Mutations in a minibinder designed against a plant Armadillo protein

The binder covered a largely helical surface of Armadillo from Mesangiospermae, where leucine, alanine and cysteine side chains lay among polar threonine, histidine and lysine residues. Every structure and every verdict on binding given here came from computation rather than experiment.

Target sequence, possibly one domain of the protein: MAIVQNVATQHSQKCCETLVAAGAIKTLLKLIRSVSRSIPDQEVLKHALSTLRNLARYPDLAQVLIDADGSLELIVSEFLRNKEEGYYIASQLLKKLFLTPKGIQTIRSLPALLKRLHNLVDDLKRRVIMEKRNPRSLPGKDHNERRLKEASELLKLITNS

Starting binder, 67 residues: DLELQFPFADDFIYILFYLTKSNKKFRKKFKKMLKKFNKKENPDPDDIMEFLKKLLKLIQEIAEESD

The two are predicted to dock like this:
Amino acid sequence: MAIVQNVATQHSQKCCETLVAAGAIKTLLKLIRSVSRSIPDQEVLKHALSTLRNLARYPDLAQVLIDADGSLELIVSEFLRNKEEGYYIASQLLKKLFLTPKGIQTIRSLPALLKRLHNLVDDLKRRVIMEKRNPRSLPGKDHNERRLKEASELLKLITNS
Amino acid sequence: DLELQFPFADDFIYILFYLTKSNKKFRKKFKKMLKKFNKKENPDPDDIMEFLKKLLKLIQEIAEESD
């Protein structure tokens, strides 16, 4: 058991590299695109995004993801519209991608997408203010604040590099 | 415990679970693939990797049909 665990840990990155060379990133992006219109396999979407997030731990694989056609547009679009767990997973993935110069350059070349992100931040700010006008402890209040925090952090990464 | 050290094993299992429940073609083909793989009594890491590569191709096929 312990010996098998040590070997698996040492080869974890090579397993990821092998699967990406076999097309894992392209397949996951295609899967995310295909889920979007029907009654949701939100679980499939969530786990596909989480898989991409784990692959992005490795800088070379994060670069493969950034270079994949339309990948940042897709991931940002999912962050913008997914109000459940998916927005948080997409945010974590985007933070990893925006640590790279290519990721920053790519999002800066997409002004319509940047405008949508700014609009989301403005909308969330207004919603949080409205919720605070009658401040009793409401169970849903923290969701908009958490979403605003994630969106603001992403904009800060994009603008401060 | 091997699954804990494969960085996206849990996510992959959940993707397989939902595709098996939601897509009849995926379910039929995946069951055949699994039956063939289970005939191997002692699969080594290369056998596991080849199974995963075939599985990625199946997922891509199903995703392309949804276009």

In the starting model, the binder's first helix placed F8 against target C16, L19, T51 and L55, and grouped D11, Y14 and I15 around target H47. Its third helix ran across the target from C15 to K30. All mutations were made in the binder, each mutant being built on the best design so far and compared with it.

Following I15A, the complex showed impaired predicted binding. I15 had rested against target L31, H47 and A48, and the mutant could not be placed reliably on the target. Alanine was probably too short to fill this mostly nonpolar patch.

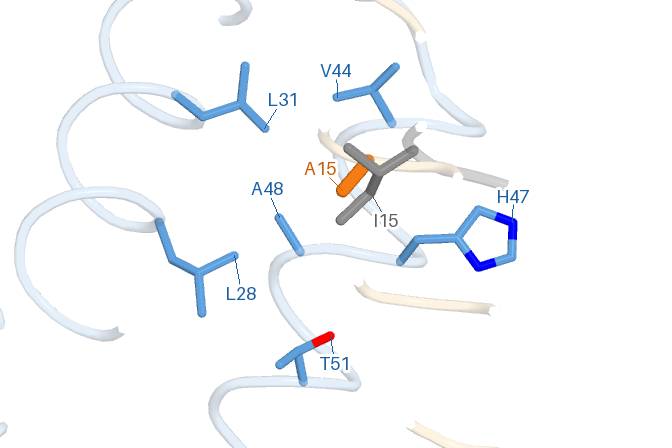
I15A near target L31, H47 and A48, with the old side chain in gray, the new one in orange and target residues in blue. Dashes in these pictures mark polar contacts in a single prediction; the text goes by what most predictions agree on, which may be fewer bonds.

The I15S+A63E mutant was modelled as a worse binder than the starting design, and its position was uncertain. Serine put a small polar group where isoleucine had met target L31, H47 and A48, while glutamate replaced a third-helix alanine touching target K30. Lost packing may have outweighed any attraction to that lysine, but the two effects were not separated.

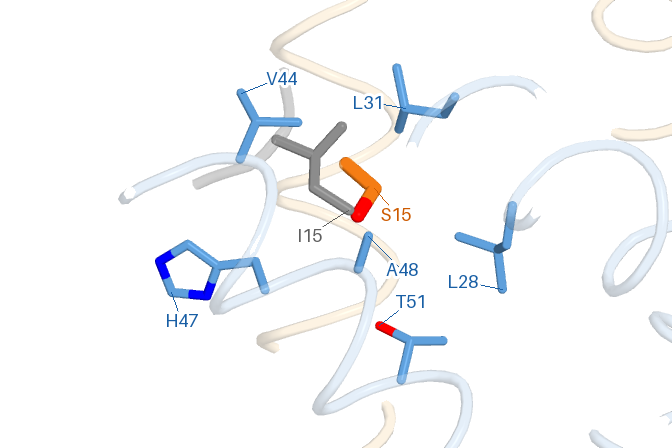
I15S beside target L31, H47 and A48.

The Y14A mutant seemed, by prediction, to bind far more strongly than the starting design. Alanine still touched target H47, while the contact with target V44 passed from binder Y18 to binder L19, and binder A63 reached target L31. Removing the bulky ring may have let the first helix settle more comfortably. Y14A was carried forward.

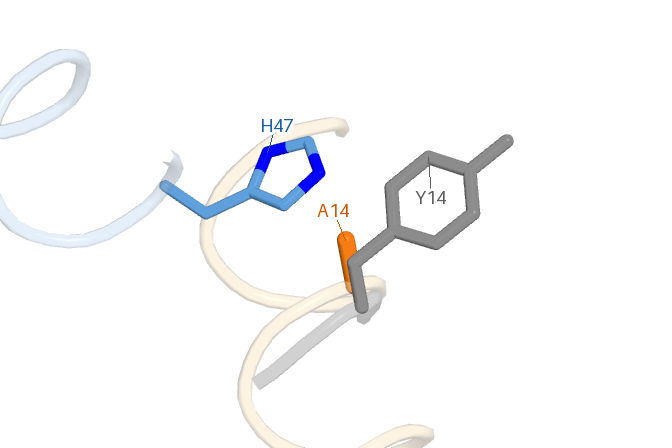
Y14A beside target H47.

For L19P, binding was expected to fall sharply. Binder L19 had leaned on target V44, and no dependable arrangement emerged for the mutant. Proline lacks the amide hydrogen needed for helical hydrogen bonding, so it probably distorted the first helix besides removing the leucine contact.

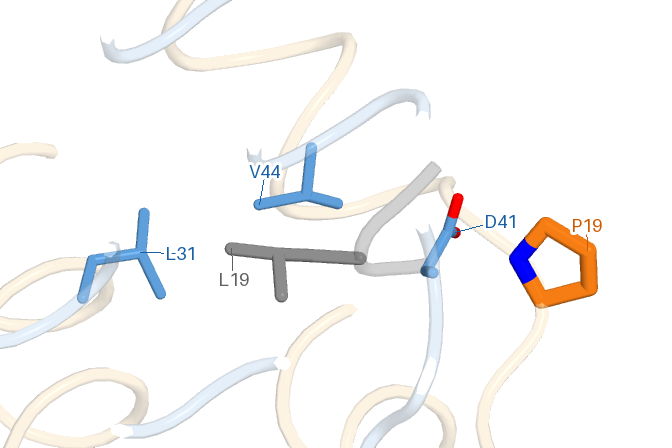
L19P laid onto the earlier design's pose, near target L31, D41 and V44.

With D11Y+L56W built in, the binder was predicted to be a much looser partner, with no well-defined placement. D11 had formed hydrogen bonds to target H47, S50 and N54, and L56, in the third helix, had lain against target L19 and A24. Large aromatic rings could have disrupted the polar network, crowded the nonpolar site, or both.

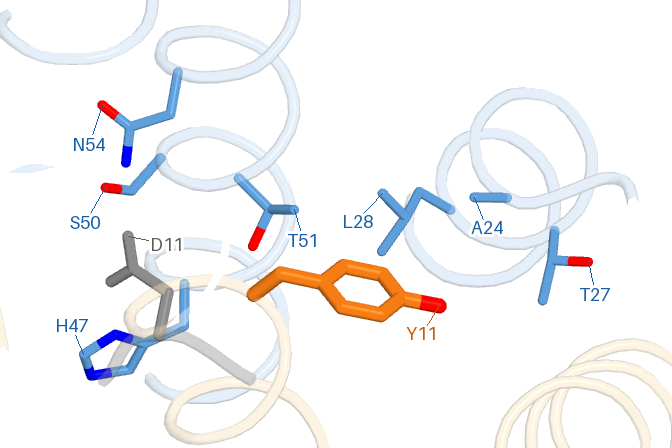
D11Y laid onto the earlier design's pose, near target H47, S50 and N54.

Following A14V, computed binding was greatly impaired. Valine still touched target H47, but the contact with target V44 returned from binder L19 to Y18, reversing the exchange seen with Y14A. Since both tyrosine and valine fared much worse than alanine, this position appeared to have room for only a very small side chain.

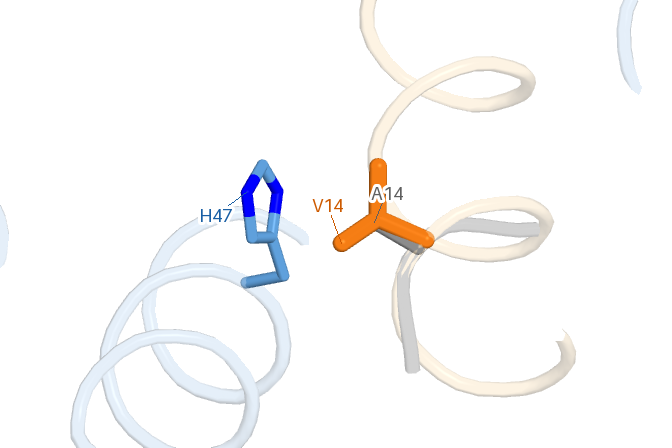
A14V beside target H47.

The M49W mutant was modelled as a far worse binder than the best design so far. M49, early in the third helix, had nestled against target C15, T18 and L19, whereas the mutant found no clear seat. A rigid indole probably could not follow the surface as flexible methionine had.

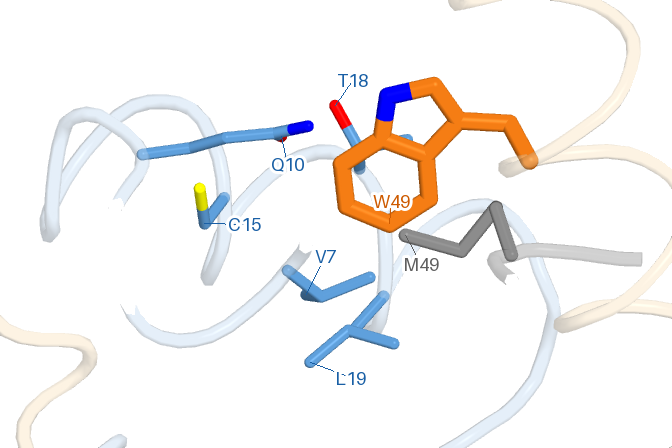
M49W beside target C15, T18 and L19.

The I15L+A63Q mutant appeared in the model to bind more strongly than the best design so far. L15 retained target H47 and A48 and also reached L31 and V44. Q63 stayed against target K30 and L31 and added a hydrogen bond to the backbone of T27. The binder shifted, bringing its F12 onto target L19 and T51 and its own L19 onto target L31, although losses included the bond from D11 to target N54. This comparison alone could not divide the credit, and both mutations were carried forward.

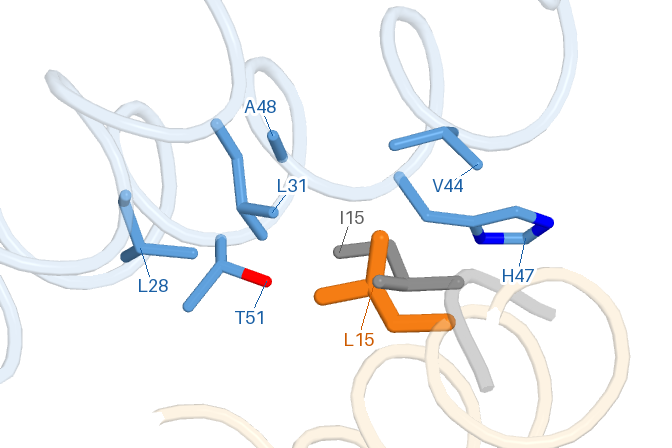
I15L among target L31, V44, H47 and A48.

For the reversion L15I, binding was expected to rise. Isoleucine gave up target V44 but kept L31, H47 and A48. The binder shifted again, so that the backbones of F6 and F8 formed hydrogen bonds to target H11 and Q10, respectively, and P7 met target V7. Isoleucine thus seemed the better fit, which pointed to A63Q as the source of the preceding gain. Y14A+A63Q became the best design so far.

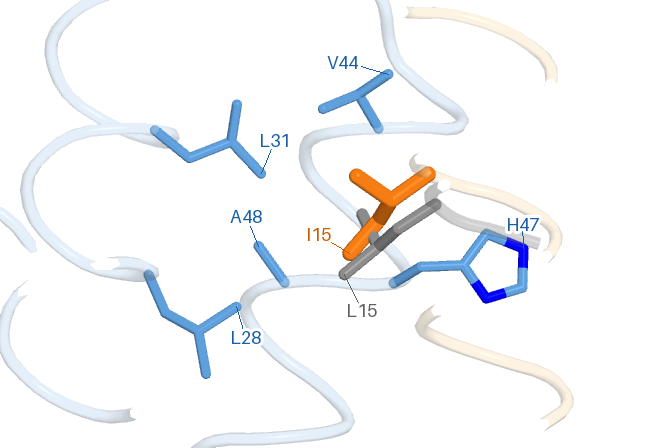
L15I among target L31, V44, H47 and A48.

With L19Y introduced, the binder was predicted to be a looser partner. Tyrosine preserved the contact with target L31, but the binder moved. Its Y18 gained target L31 and V35, while the backbone bonds to target H11 and Q10 disappeared, along with the contact between P7 and target V7. Accommodating the larger ring may have displaced the other end of the first helix.

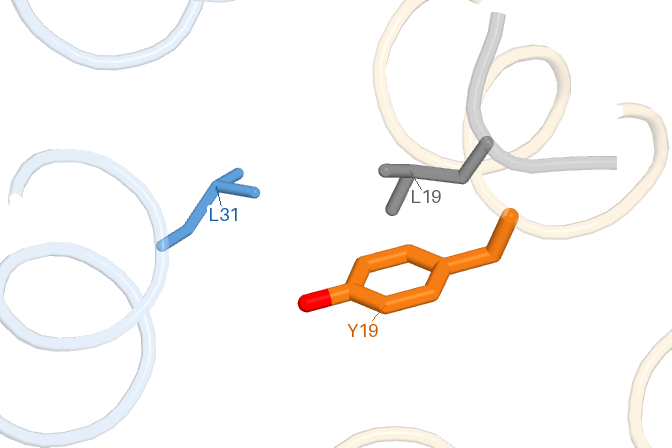
L19Y beside target L31.

Following I48F, predicted binding was essentially unchanged. This third-helix position went from touching target N6 and Q10 to touching V4, Q5 and N6. Binder F8 gained target C15 and binder I13 gained target I3, but contacts with target H11 and V7 were lost. These exchanges may have cancelled out, and I48 was retained.

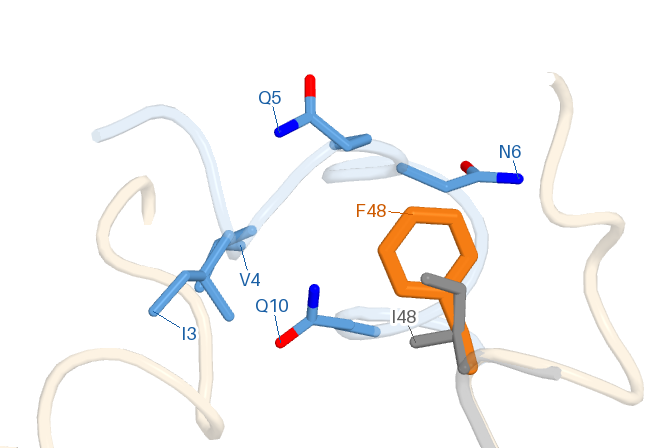
I48F near target V4, Q5, N6 and Q10.

The K36D mutant was modelled as roughly as good a binder as the best design so far. Neither residue at this second-helix position made lasting contact with the target, which probably explained why reversing the charge mattered little. The mutation was not kept.

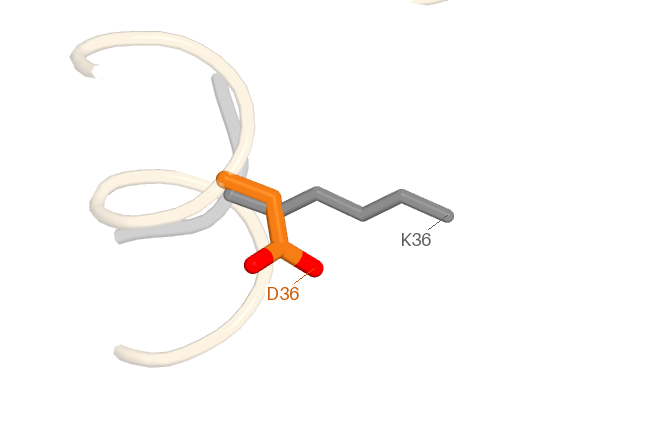
K36D, with no target residue close enough to be drawn.

The Y18V mutant seemed, by prediction, to bind about as strongly as the best design so far. Valine lost tyrosine's hydrogen bond to target D41 but still lay against D41 and V44. That bond apparently contributed little, or small adjustments elsewhere made up for it. Y18 stayed in the design.

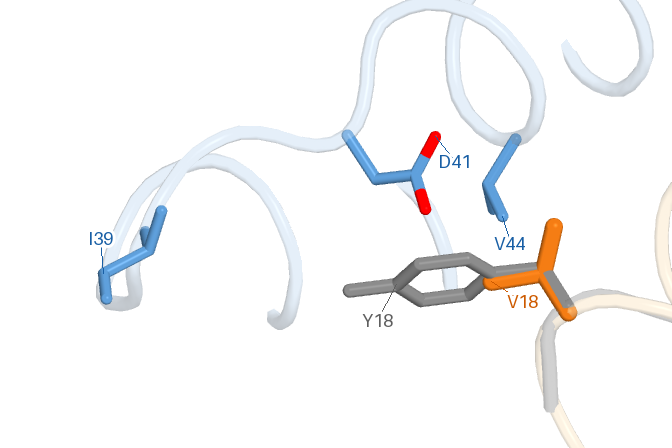
Y18V beside target D41 and V44.

For M49R, binding was expected to fall steeply. Methionine had covered target C15, T18 and L19, and with arginine the binder had no trustworthy placement. Burying a charge on this mostly nonpolar patch was probably costly. Together with M49W, the result suggested that both shape and hydrophobicity mattered here.

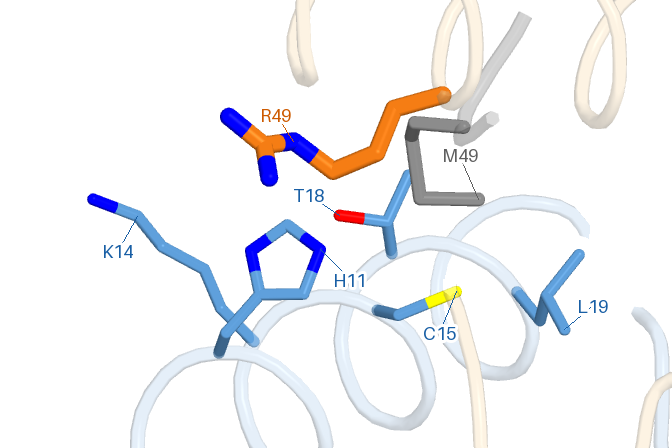
M49R beside target C15, T18 and L19.

With Q5H in its opening loop, the binder was predicted to be about as tight a partner as before. Glutamine had only grazed target V7, H11, R53 and N54, and histidine merely brushed H11 and N54. Such marginal contacts presumably left little to gain or lose, and Q5 was retained.

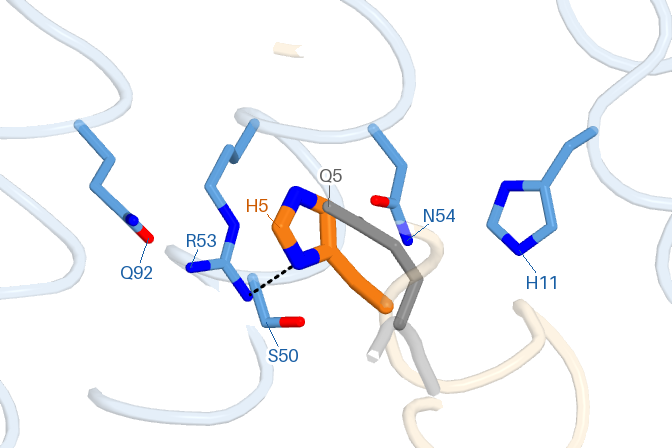
Q5H near target H11, R53 and N54.

Following Q60D, the complex showed severely impaired computed binding. Q60, in the third helix, had rested on target T27 and formed hydrogen bonds to it and to the backbone of target A22. Aspartate instead made a salt bridge with target K30, and the binder shifted, losing its backbone bonds to target H11 and Q10. The short, charged side chain may have drawn the binder into a poorer alignment.

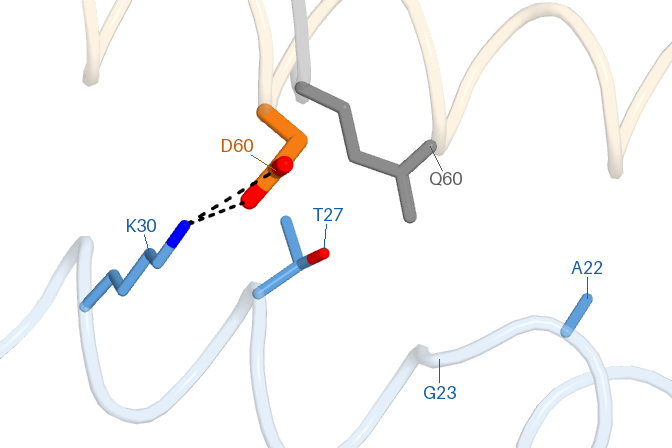
Q60D near target A22, T27 and K30.

The Q60E mutant was modelled as about equal in binding to the best design so far. Glutamate also lost the glutamine's hydrogen bonds and only skimmed target T27, but the binder stayed in place. The penalty for aspartate therefore probably reflected its shorter reach and the accompanying shift more than charge or lost bonds at this position alone. Q60 was retained.

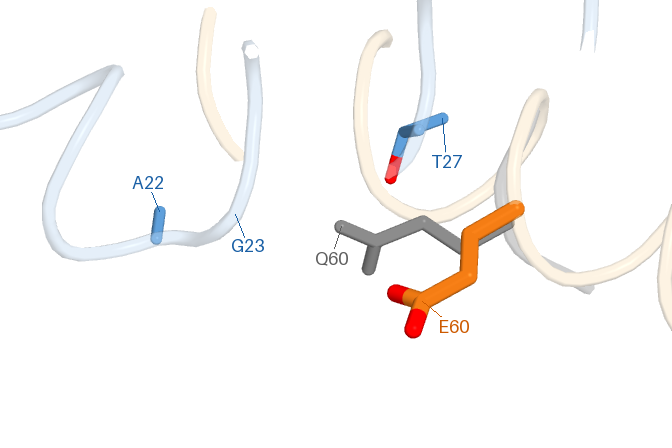
Q60E near target A22, G23 and T27.

The Y18V+K21R mutant appeared in the model to bind about as strongly as the best design so far. V18 again touched target D41 and V44 without the hydrogen bond. At first-helix position 21, lysine had made no persistent contact, and arginine came only into glancing contact with target D41, apparently too little to help. Neither mutation was kept.

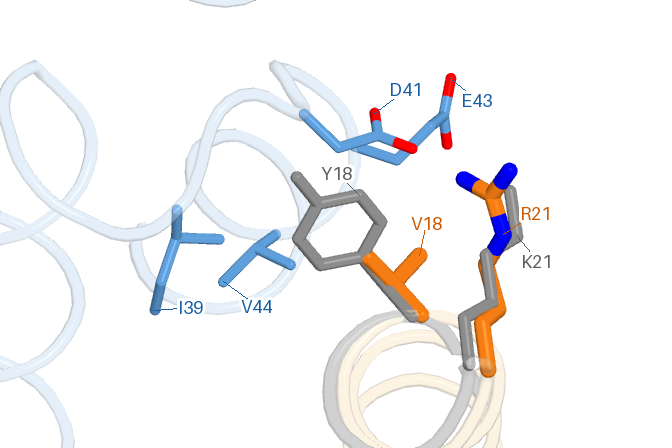
Y18V+K21R near target D41, E43 and V44.

For L56K, binding was expected to fall greatly. Leucine had sat against target A22, A24 and T27, and the mutant's position could not be established. These small side chains offered no countercharge, so lysine probably paid for shedding water while also giving up leucine's fit.

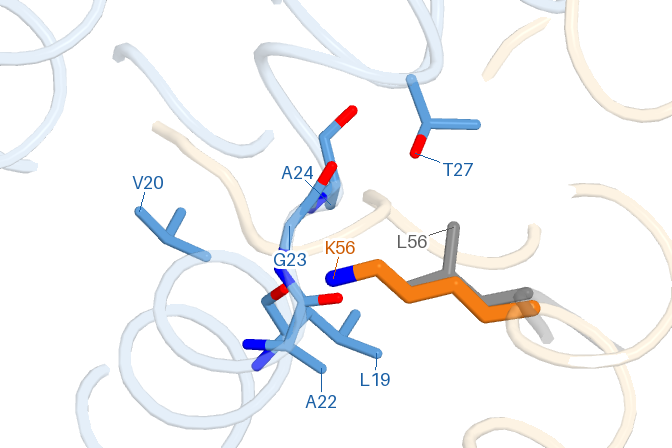
L56K laid onto the earlier design's pose, near target A22, A24 and T27.

The best design overall was Y14A+A63Q, which had a confidently modelled interface and was predicted to bind far better than the starting design.

Final sequence: DLELQFPFADDFIAILFYLTKSNKKFRKKFKKMLKKFNKKENPDPDDIMEFLKKLLKLIQEIQEESD

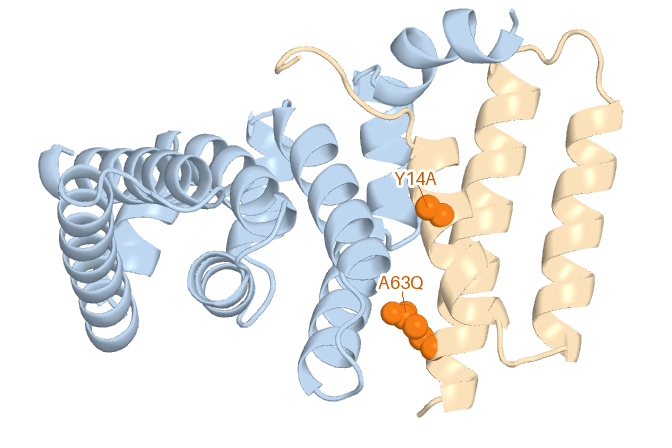
The whole final complex, with the target in pale blue, the binder in pale orange and the side chains that differ from the start as orange spheres.

The predictions favored a binder that met this target with closely fitted nonpolar side chains on its first and third helices: isoleucine at position 15 against target L31, H47 and A48, methionine at 49 against target C15, T18 and L19, leucine at 56 against target A22, A24 and T27, and leucine at 19 against target L31. They also favored a small alanine at 14, facing target H47, and glutamine at 63, able to reach the backbone of target T27. Position 60 accepted glutamine or glutamate. Binder F8 and F12 supplied aromatic packing, D11 bonded to target H47, S50 and T51, and D67 paired with target K30, although none of these was mutated on its own.

The predictions disfavored larger residues at binder position 14, alanine at 15, proline or tyrosine at 19, tryptophan at 49, positive charge at 49 or 56, and aspartate at 60. The substitutions tried at 5, 18, 21, 36 and 48 made little difference. Across the interface, predicted binding appeared to depend more on how the helices were seated than on added bulk or a new salt bridge.